# Shaping a minibinder for spermidine N(1)-acetyltransferase

The target is spermidine N(1)-acetyltransferase from Candidatus Accumulibacter, an enzyme of a family that acetylates polyamines. Its site spans helices, strands and loops, mixing hydrophobic and charged surfaces.

Target sequence: MVTRILFNYPDYSLTALDEQDKDLILRWRNSESIRHYMYDTRTITPEEHDKWFHRESRNEKSRHFMFREKGRPVGFVSFTDINDRDRRCAWAFNLSDEREGLQKGLGAVMEYFALEYVFEQMAIEKLCCEVLDFNTAVVRLHQRFGFNKEGFLQKHIHRDDGVFGVVVMALFREDWMKIKGEIAKTLFSAS

Starting 64-residue minibinder: ATEEDLLAFYRIVDDFLSFSARSPYGSESSSGKVNYKPPSMDEPFEVNGKKFESVEDFFDYVDQ

Backbone model:
């Protein structure tokens, strides 16, 4: 039988990029579990990250957020290529590399808050993403949230461990608005 | 799929969930070695009293 919803909606927030988060974001990016799913698997130097961090803090075509549970940083959400004329942007995310003591399902919660933000607080109609072809969990999670495949980039990424395709996906605001209630019911509370 | 099955999906997918994006630091071919092996999706398992030959079979069931 369906049990109580595990997540308490008010516990979660997206907070803007802040200097206090800089080193933690780098640690996540350089963890082996996160690097495995990146286009570029090399570790990033603190100097490269510092340049990126300060550039992105001033970049009007991107927005970056720490995803928090009761104030604790548990993930990172990035919106990039923000195009106001076409009302389109791209996104990506990662969870903390330290998930001991965290309940399972945070990826879905983070996606819910990211979609709520981009579609209900930004003037975005189409949210795009690219997913490495072996990253099937992300593809399936996105599909549960209403993303559709729009294309496949064959032999697109060359790494030391192989050549990989890329799944191109998108979600429209109008479709999010139709499905968000059901997702919220599953994640947060019985209605 | 039931609400219980959907909740199980969200919980299980976290074991395979990751970050996939273009490098924000520039477009370079990288040779950074990674000593990480993701959990297998191809082994039988049981969830909510139902048996599946693989995690992928469970995901397919949920998507119906």
């Amino acid at each position: 039988m369906v049990t109580r919803i595990l997540f308490n909606y008010p516990d979660y927030s997206l907070t803007a990029l802040d200097e206090q988060d800089k080193d933690l974001i780098l640690r996540w990016r350089n963890s082996e579990s996160i690097r495995h799913y990146m286009y570029d698997t090399r570790t990033i130097t603190p100097e490269e990250h510092d340049k990126w961090f300060h550039r992105e803090s001033r970049n009007e075509k991107s927005r970056h957020f720490m995803f928090r549970e009761k104030g604790r940083p548990v993930g990172f959400v990035s919106f990039t290529d923000i195009n106001d004329r076409d009302r389109r942007c791209a996104w990506a995310f990662n969870l903390s590399d330290e998930r001991e003591g965290l309940q399972k399902g945070l990826g879905a919660v983070m996606e819910y808050f990211a979609l709520e933000y981009v579609f209900e607080q930004m003037a975005i109609e189409k949210l795009c993403c690219e997913v490495l072809d072996f990253n099937t969990a992300v593809v399936r999670l996105h599909q549960r949230f209403g993303f559709n495949k729009e294309g496949f980039l064959q032999k697109h990424i060359h790494r030391d461990d192989g050549v990989f395709g890329v799944v191109v996906m998108a979600l429209f605001r109008e479709d999010w608005m139709k499905i968000k209630g059901e997702i919220a019911k599953t994640l947060f509370s019985a209605s | 799929a039931t609400e219980e099955d959907l909740l199980a999906f969200y919980r299980i997918v976290d074991d395979f969930l990751s970050f996939s994006a273009r490098s924000p630091y520039g477009s370079e071919s990288s040779s950074g070695k990674v000593n990480y092996k993701p959990p297998s999706m191809d082994e039988p398992f049981e969830v909510n009293g139902k048996k599946f030959e693989s995690v992928e079979d469970f995901f397919d069931y949920v998507d119906q």

All structures and binding changes here are computational predictions, not measurements. Each candidate is compared with the reference, the best design so far, and its mutations carry forward only if it becomes the new reference. Mutated residues always belong to the binder.

## 1. Positions 22 and 33

The first candidate has tyrosine in place of Arg22 and glutamine in place of Lys33, both in the long loop. Arg22 meets target Tyr39 and forms a salt bridge with Glu130; Lys33 has a backbone hydrogen bond to target Arg35. Predicted binding is essentially unchanged. Tyr22 loses the bridge and only grazes Tyr39, while Gln33 keeps the backbone bond, suggesting that neither positive charge is essential.

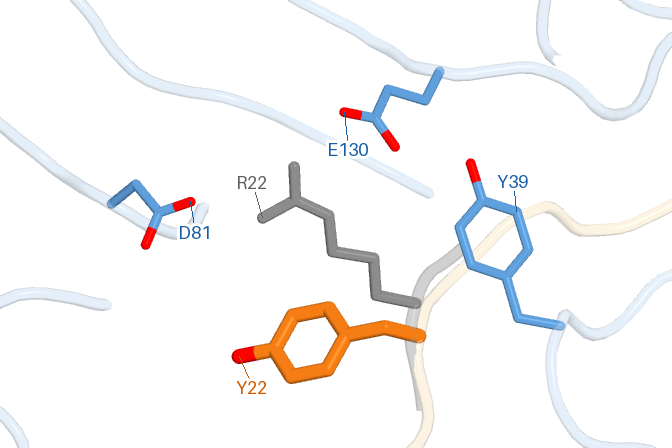
Tyrosine (orange, new) in place of Arg22 (gray, old), with target Tyr39, Asp81 and Glu130 in blue. Only one of the repeated predictions is pictured each time, with dashes for its possible hydrogen bonds; the text goes by what most predictions agree on, which may be fewer bonds.

## 2. Position 20

Threonine goes in place of Ser20, a loop residue against target Val131. The modelled interface holds level. Thr20 hydrogen-bonds to the target's Tyr37 backbone and contacts Tyr39 and Glu130, but binder Leu17 leaves target Val138, so gains and losses may cancel.

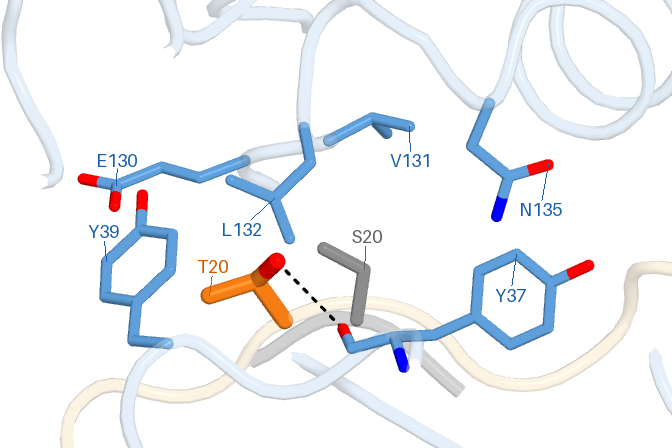
Threonine in place of Ser20, with target Tyr37, Tyr39, Glu130 and Val131.

## 3. Positions 16 and 28

Tyrosine in place of Phe16, in the first helix, accompanies glycine in place of loop residue Glu28. Phe16 brushes target Tyr37, Asn135 and Ala137; Glu28 grazes target Arg42. This candidate is predicted to bind more tightly and becomes the reference. Both new residues remain peripheral, although binder Arg22 gains a salt bridge to target Asp81. The benefit may be indirect, and neither mutation can be credited alone.

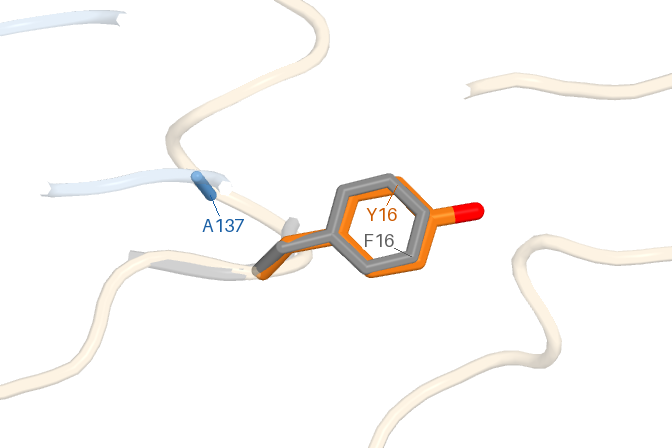
Tyrosine in place of Phe16, with target Ala137.

## 4. Positions 29 and 33

The loop receives histidine in place of Ser29, which skims target Asp40, and aspartate in place of Lys33, backbone-bonded to target Arg35. The modelled interface deteriorates. His29 still skims Asp40, but Asp33 loses the bond and sits near target Glu32. Repulsion between these acids may explain why binder Val34 also loses much of its packing.

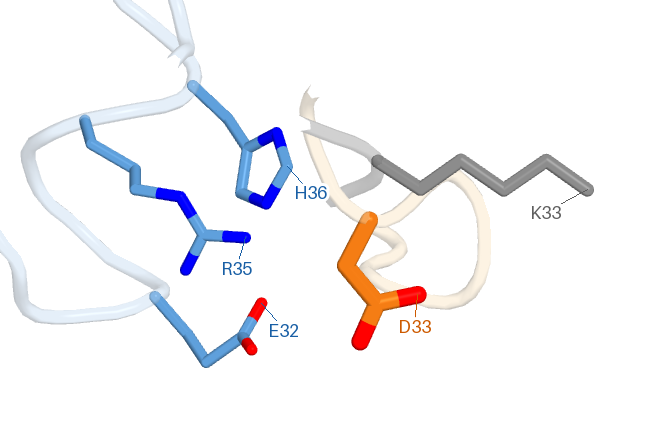
Aspartate in place of Lys33, with target Glu32, Arg35 and His36.

## 5. Position 45

Valine stands in place of Phe45, a strand residue without stable target contact. The mutation is predicted to stabilize the complex and joins the reference. Val45 likewise stays off the target. Binder Glu4 now reaches target Arg4, but the contacts offer no clear explanation.

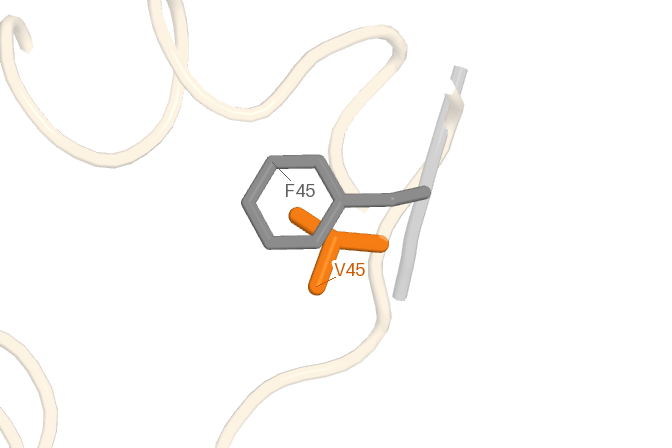
Valine in place of Phe45, with no target residue near enough to draw.

## 6. Position 16

Methionine in place of Tyr16 removes a helical ring lying lightly against target Tyr37, Asn135 and Ala137. The candidate is predicted to bind far more weakly. Met16 settles onto Ala137, while binder Leu17 loses that contact and binder Val62 leaves target Arg144. A rigid aromatic ring may help position the binder, although its sparse contacts hardly explain so large an effect.

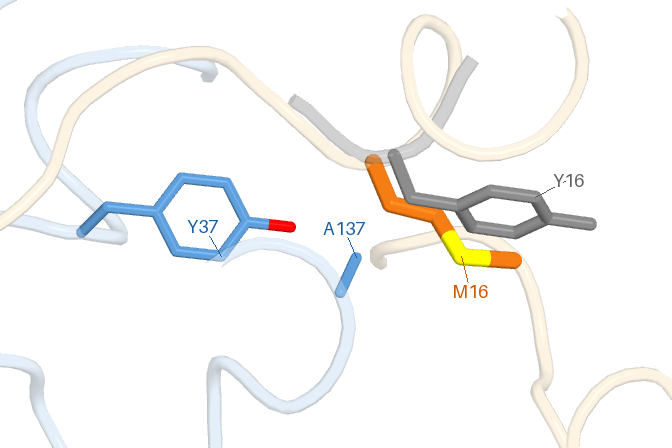
Methionine in place of Tyr16, with target Tyr37 and Ala137.

## 7. Positions 18 and 20

This loop variant carries tyrosine in place of Ser18 and glycine in place of Ser20. The serines pair with the target backbone at Leu95 and Phe93, respectively, and Ser18 also touches target Ile34 and Tyr37. Weaker binding is predicted. Tyr18 adds contact with target Ser33 and a hydrogen bond to Arg99, but neither position keeps its backbone pairing, which plausibly outweighs the gains.

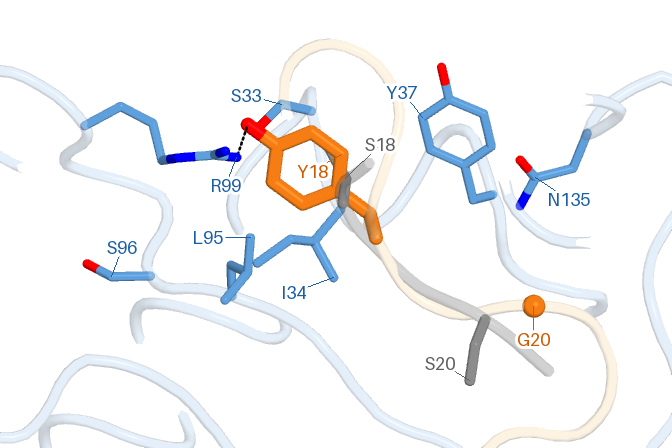
Tyrosine in place of Ser18 and glycine in place of Ser20, with target Ser33, Ile34, Tyr37, Leu95 and Arg99.

## 8. Position 25

Histidine is tried in place of loop residue Tyr25, which nestles among target Arg29, Ile44, His49 and Trp52, hydrogen-bonding to His49. Computed binding stays about the same. His25 preserves these interactions, so a smaller polar ring seems sufficient.

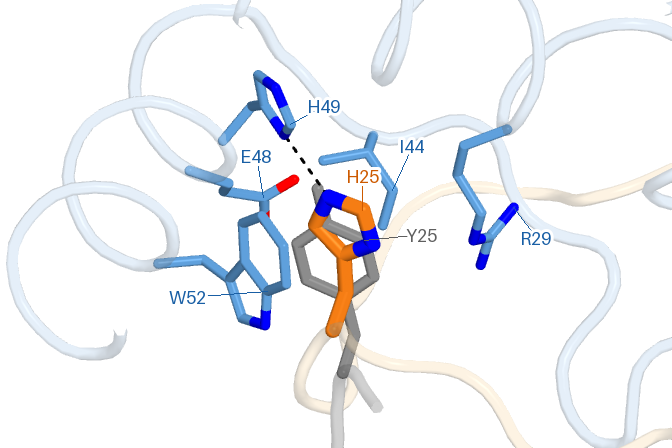
Histidine in place of Tyr25, with target Arg29, Ile44, His49 and Trp52.

## 9. Positions 11 and 21

Isoleucine in place of Arg11 comes with threonine in place of Ala21. Helical Arg11 rests on target Lys104; loop residue Ala21 grazes target Tyr37, Ala92 and Glu130. The model finds little difference. Ile11 adds target Phe7, and Thr21 bonds to the target's Tyr37 backbone while meeting Tyr39, Val131 and Leu132. Extra contacts, it seems, need not improve predicted binding.

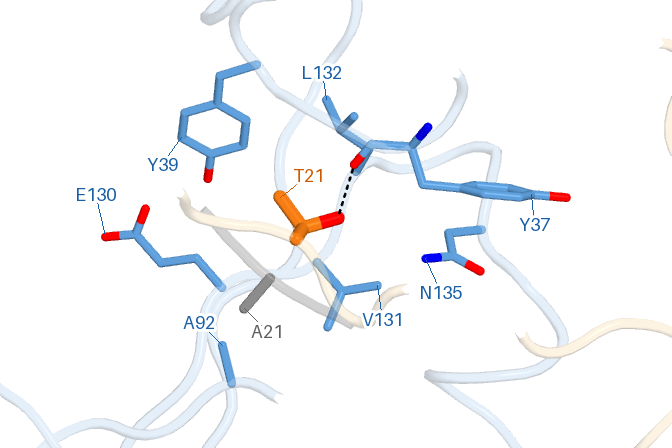
Threonine in place of Ala21, with target Tyr37, Tyr39, Val131 and Leu132.

## 10. Positions 10 and 59

The helices take glutamine in place of Tyr10 and tyrosine in place of Phe59. Tyr10 lies against target Ala108, Leu141, Phe145, Thr186 and Leu187, and Phe59 against target Arg140. The pair is predicted to destabilize the complex greatly. The binder cannot be placed reliably, so its new contacts are unknown. Removing a ring from a largely hydrophobic pocket is a plausible cause, though Tyr59 may contribute.

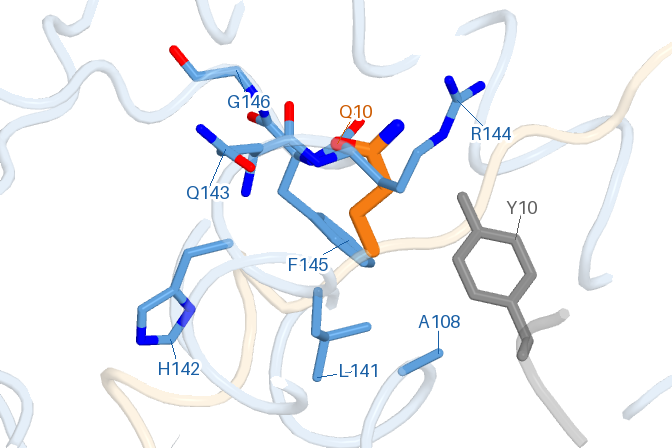
Glutamine in place of Tyr10, overlaid on the reference pose, with target Ala108, Leu141 and Phe145.

## 11. Positions 59 and 62

The second helix receives glycine in place of Phe59 and tryptophan in place of Val62, whose target partners are Arg140 and Arg144, respectively. The modelled interface deteriorates sharply, and no trustworthy arrangement emerges. Glycine may loosen the helix, tryptophan may crowd it, or both.

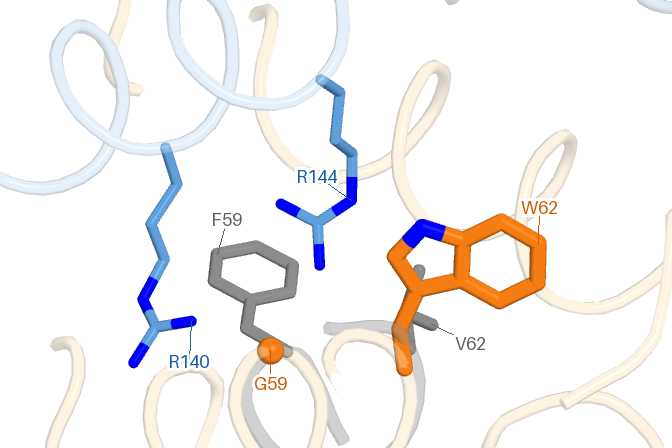
Glycine in place of Phe59 and tryptophan in place of Val62, with target Arg140 and Arg144.

## 12. Positions 19 and 59

Serine in place of Phe19 is combined with histidine in place of Phe59. In the loop, Phe19 fits among target Ile34, Tyr37, Met38, Phe93 and Asn94; Phe59 leans on target Arg140. Much weaker binding is expected. His59 still meets Arg140, whereas Ser19 keeps a backbone bond to target Asn135 but packs only against Asn94. Lost hydrophobic burial is a likely cause, though the mutations are not separated.

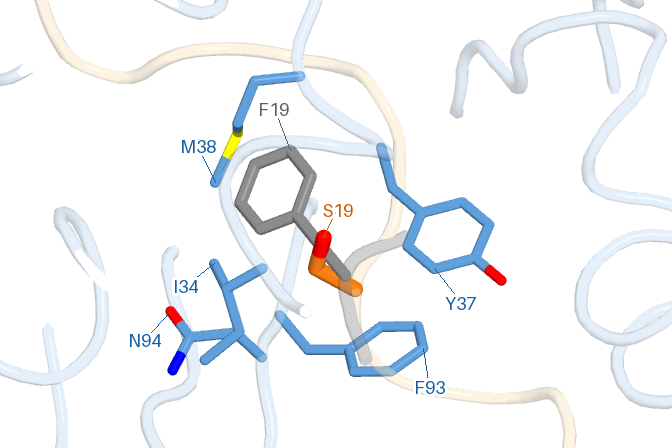
Serine in place of Phe19, with target Ile34, Tyr37, Met38, Phe93 and Asn94.

## 13. Position 34

Phenylalanine goes in place of loop residue Val34, which touches target Glu32, Arg35, His36 and Thr41. The candidate is predicted to bind more weakly. Phe34 has the same partners, but binder Gly32 loses its backbone bond to Thr41, suggesting that the added bulk displaces the loop.

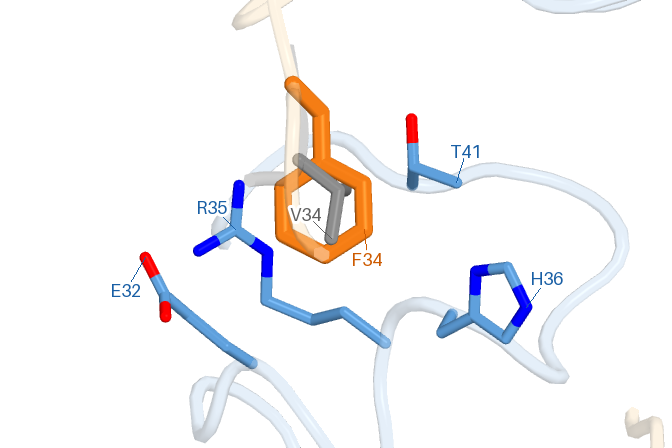
Phenylalanine in place of Val34, with target Glu32, Arg35, His36 and Thr41.

## 14. Position 19

Tryptophan in place of Phe19 enlarges the ring held among target Ile34, Tyr37, Met38, Phe93 and Asn94. This is predicted to destabilize the complex. Trp19 reaches target Leu95 and Met110 but gives up Ile34, Tyr37, Met38 and the backbone bond to Asn135. It is probably too large to sit as phenylalanine does.

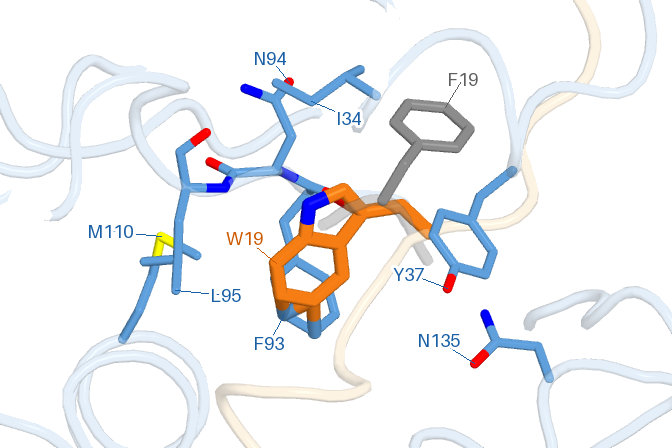
Tryptophan in place of Phe19, with target Ile34, Tyr37, Phe93, Leu95 and Met110.

## 15. Positions 21 and 35

The loop takes glycine in place of Ala21 and lysine in place of Asn35. Ala21 only brushes target Tyr37, Ala92 and Glu130, as Asn35 does target Glu32. The modelled interface improves greatly, making this the reference. Gly21 pairs with the Glu130 backbone, Lys35 makes a backbone bond to Glu32, and binder Pro24 and Tyr25 repack. Glycine may allow a closer approach, and lysine may suit the nearby acid, but their shares are unknown.

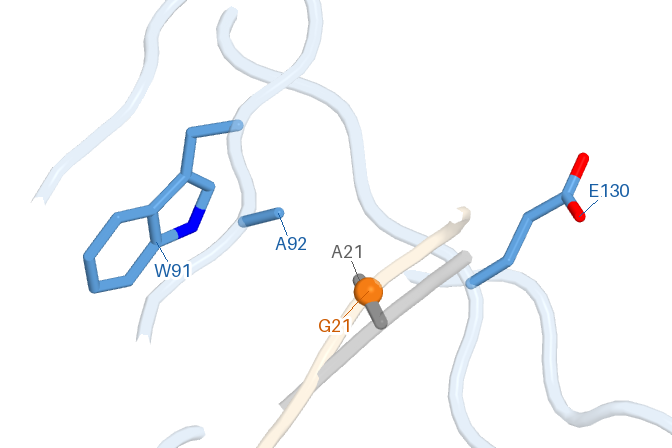
Glycine in place of Ala21, with target Trp91, Ala92 and Glu130.

## 16. Positions 14 and 16

The first helix receives proline in place of Asp14 and tryptophan in place of Tyr16. Asp14 forms a salt bridge with target Arg99 and hydrogen-bonds to the target backbone at Gly105, Leu106 and Gly107; Tyr16 skims target Tyr37, Asn135 and Ala137. The candidate is predicted to bind far more weakly. Pro14 merely touches the glycines, and Trp16 rests on Ala137. Losing the aspartate's polar network probably matters, although helix distortion or the larger ring could contribute.

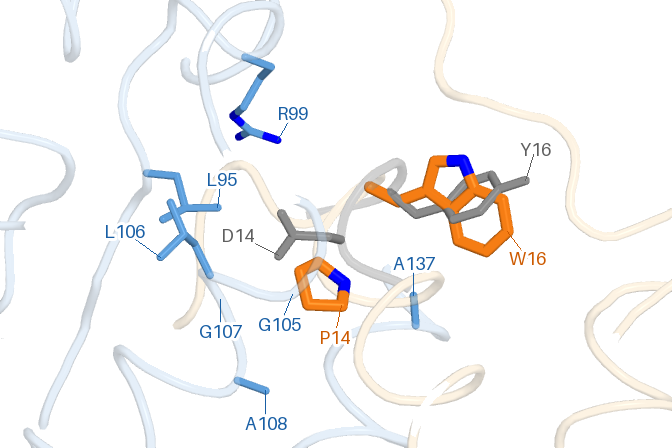
Proline in place of Asp14 and tryptophan in place of Tyr16, with target Arg99, Gly105, Leu106, Gly107 and Ala137.

## What the target wants from a binder

Candidate 15 is the best overall and is predicted to bind far more tightly than the start. It carries Tyr16, Gly21, Gly28, Lys35 and Val45.

Final sequence: ATEEDLLAFYRIVDDYLSFSGRSPYGSGSSSGKVKYKPPSMDEPVEVNGKKFESVEDFFDYVDQ

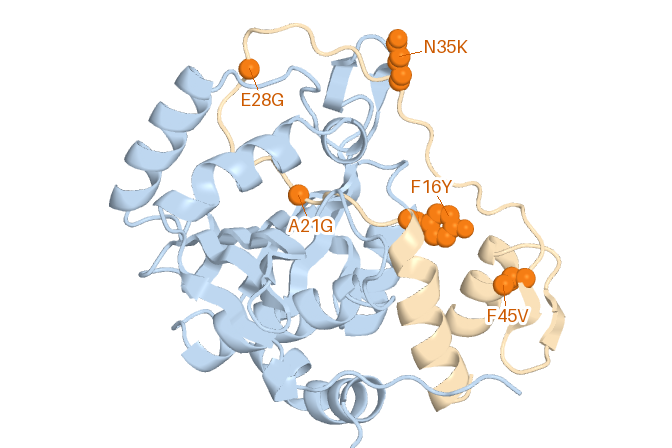
The final complex, with the target pale blue, the binder pale orange and side chains that differ from the start as orange spheres.

In the binder's first helix, the predictions favor an aromatic Tyr10 against target Leu141 and Phe145, an acidic Asp14 beside target Arg99 and the Gly105–Gly107 backbone, and tyrosine over methionine at position 16. In the second helix, they favor keeping hydrophobic Phe59 and Val62 against target Arg140 and Arg144, with nearby binder acids bridging to Arg140. Evidence for positions 10, 14, 59 and 62 comes only from paired mutations.

In the binder's loop, the predictions favor a close fit: phenylalanine at 19, serines at 18 and 20 that preserve backbone pairing, a polar ring at 25, compact valine at 34, and Gly21 together with Lys35. They argue against extra bulk at 19 or 34 and, less directly, against a small polar residue at 19 or an acid at 33 near target Glu32.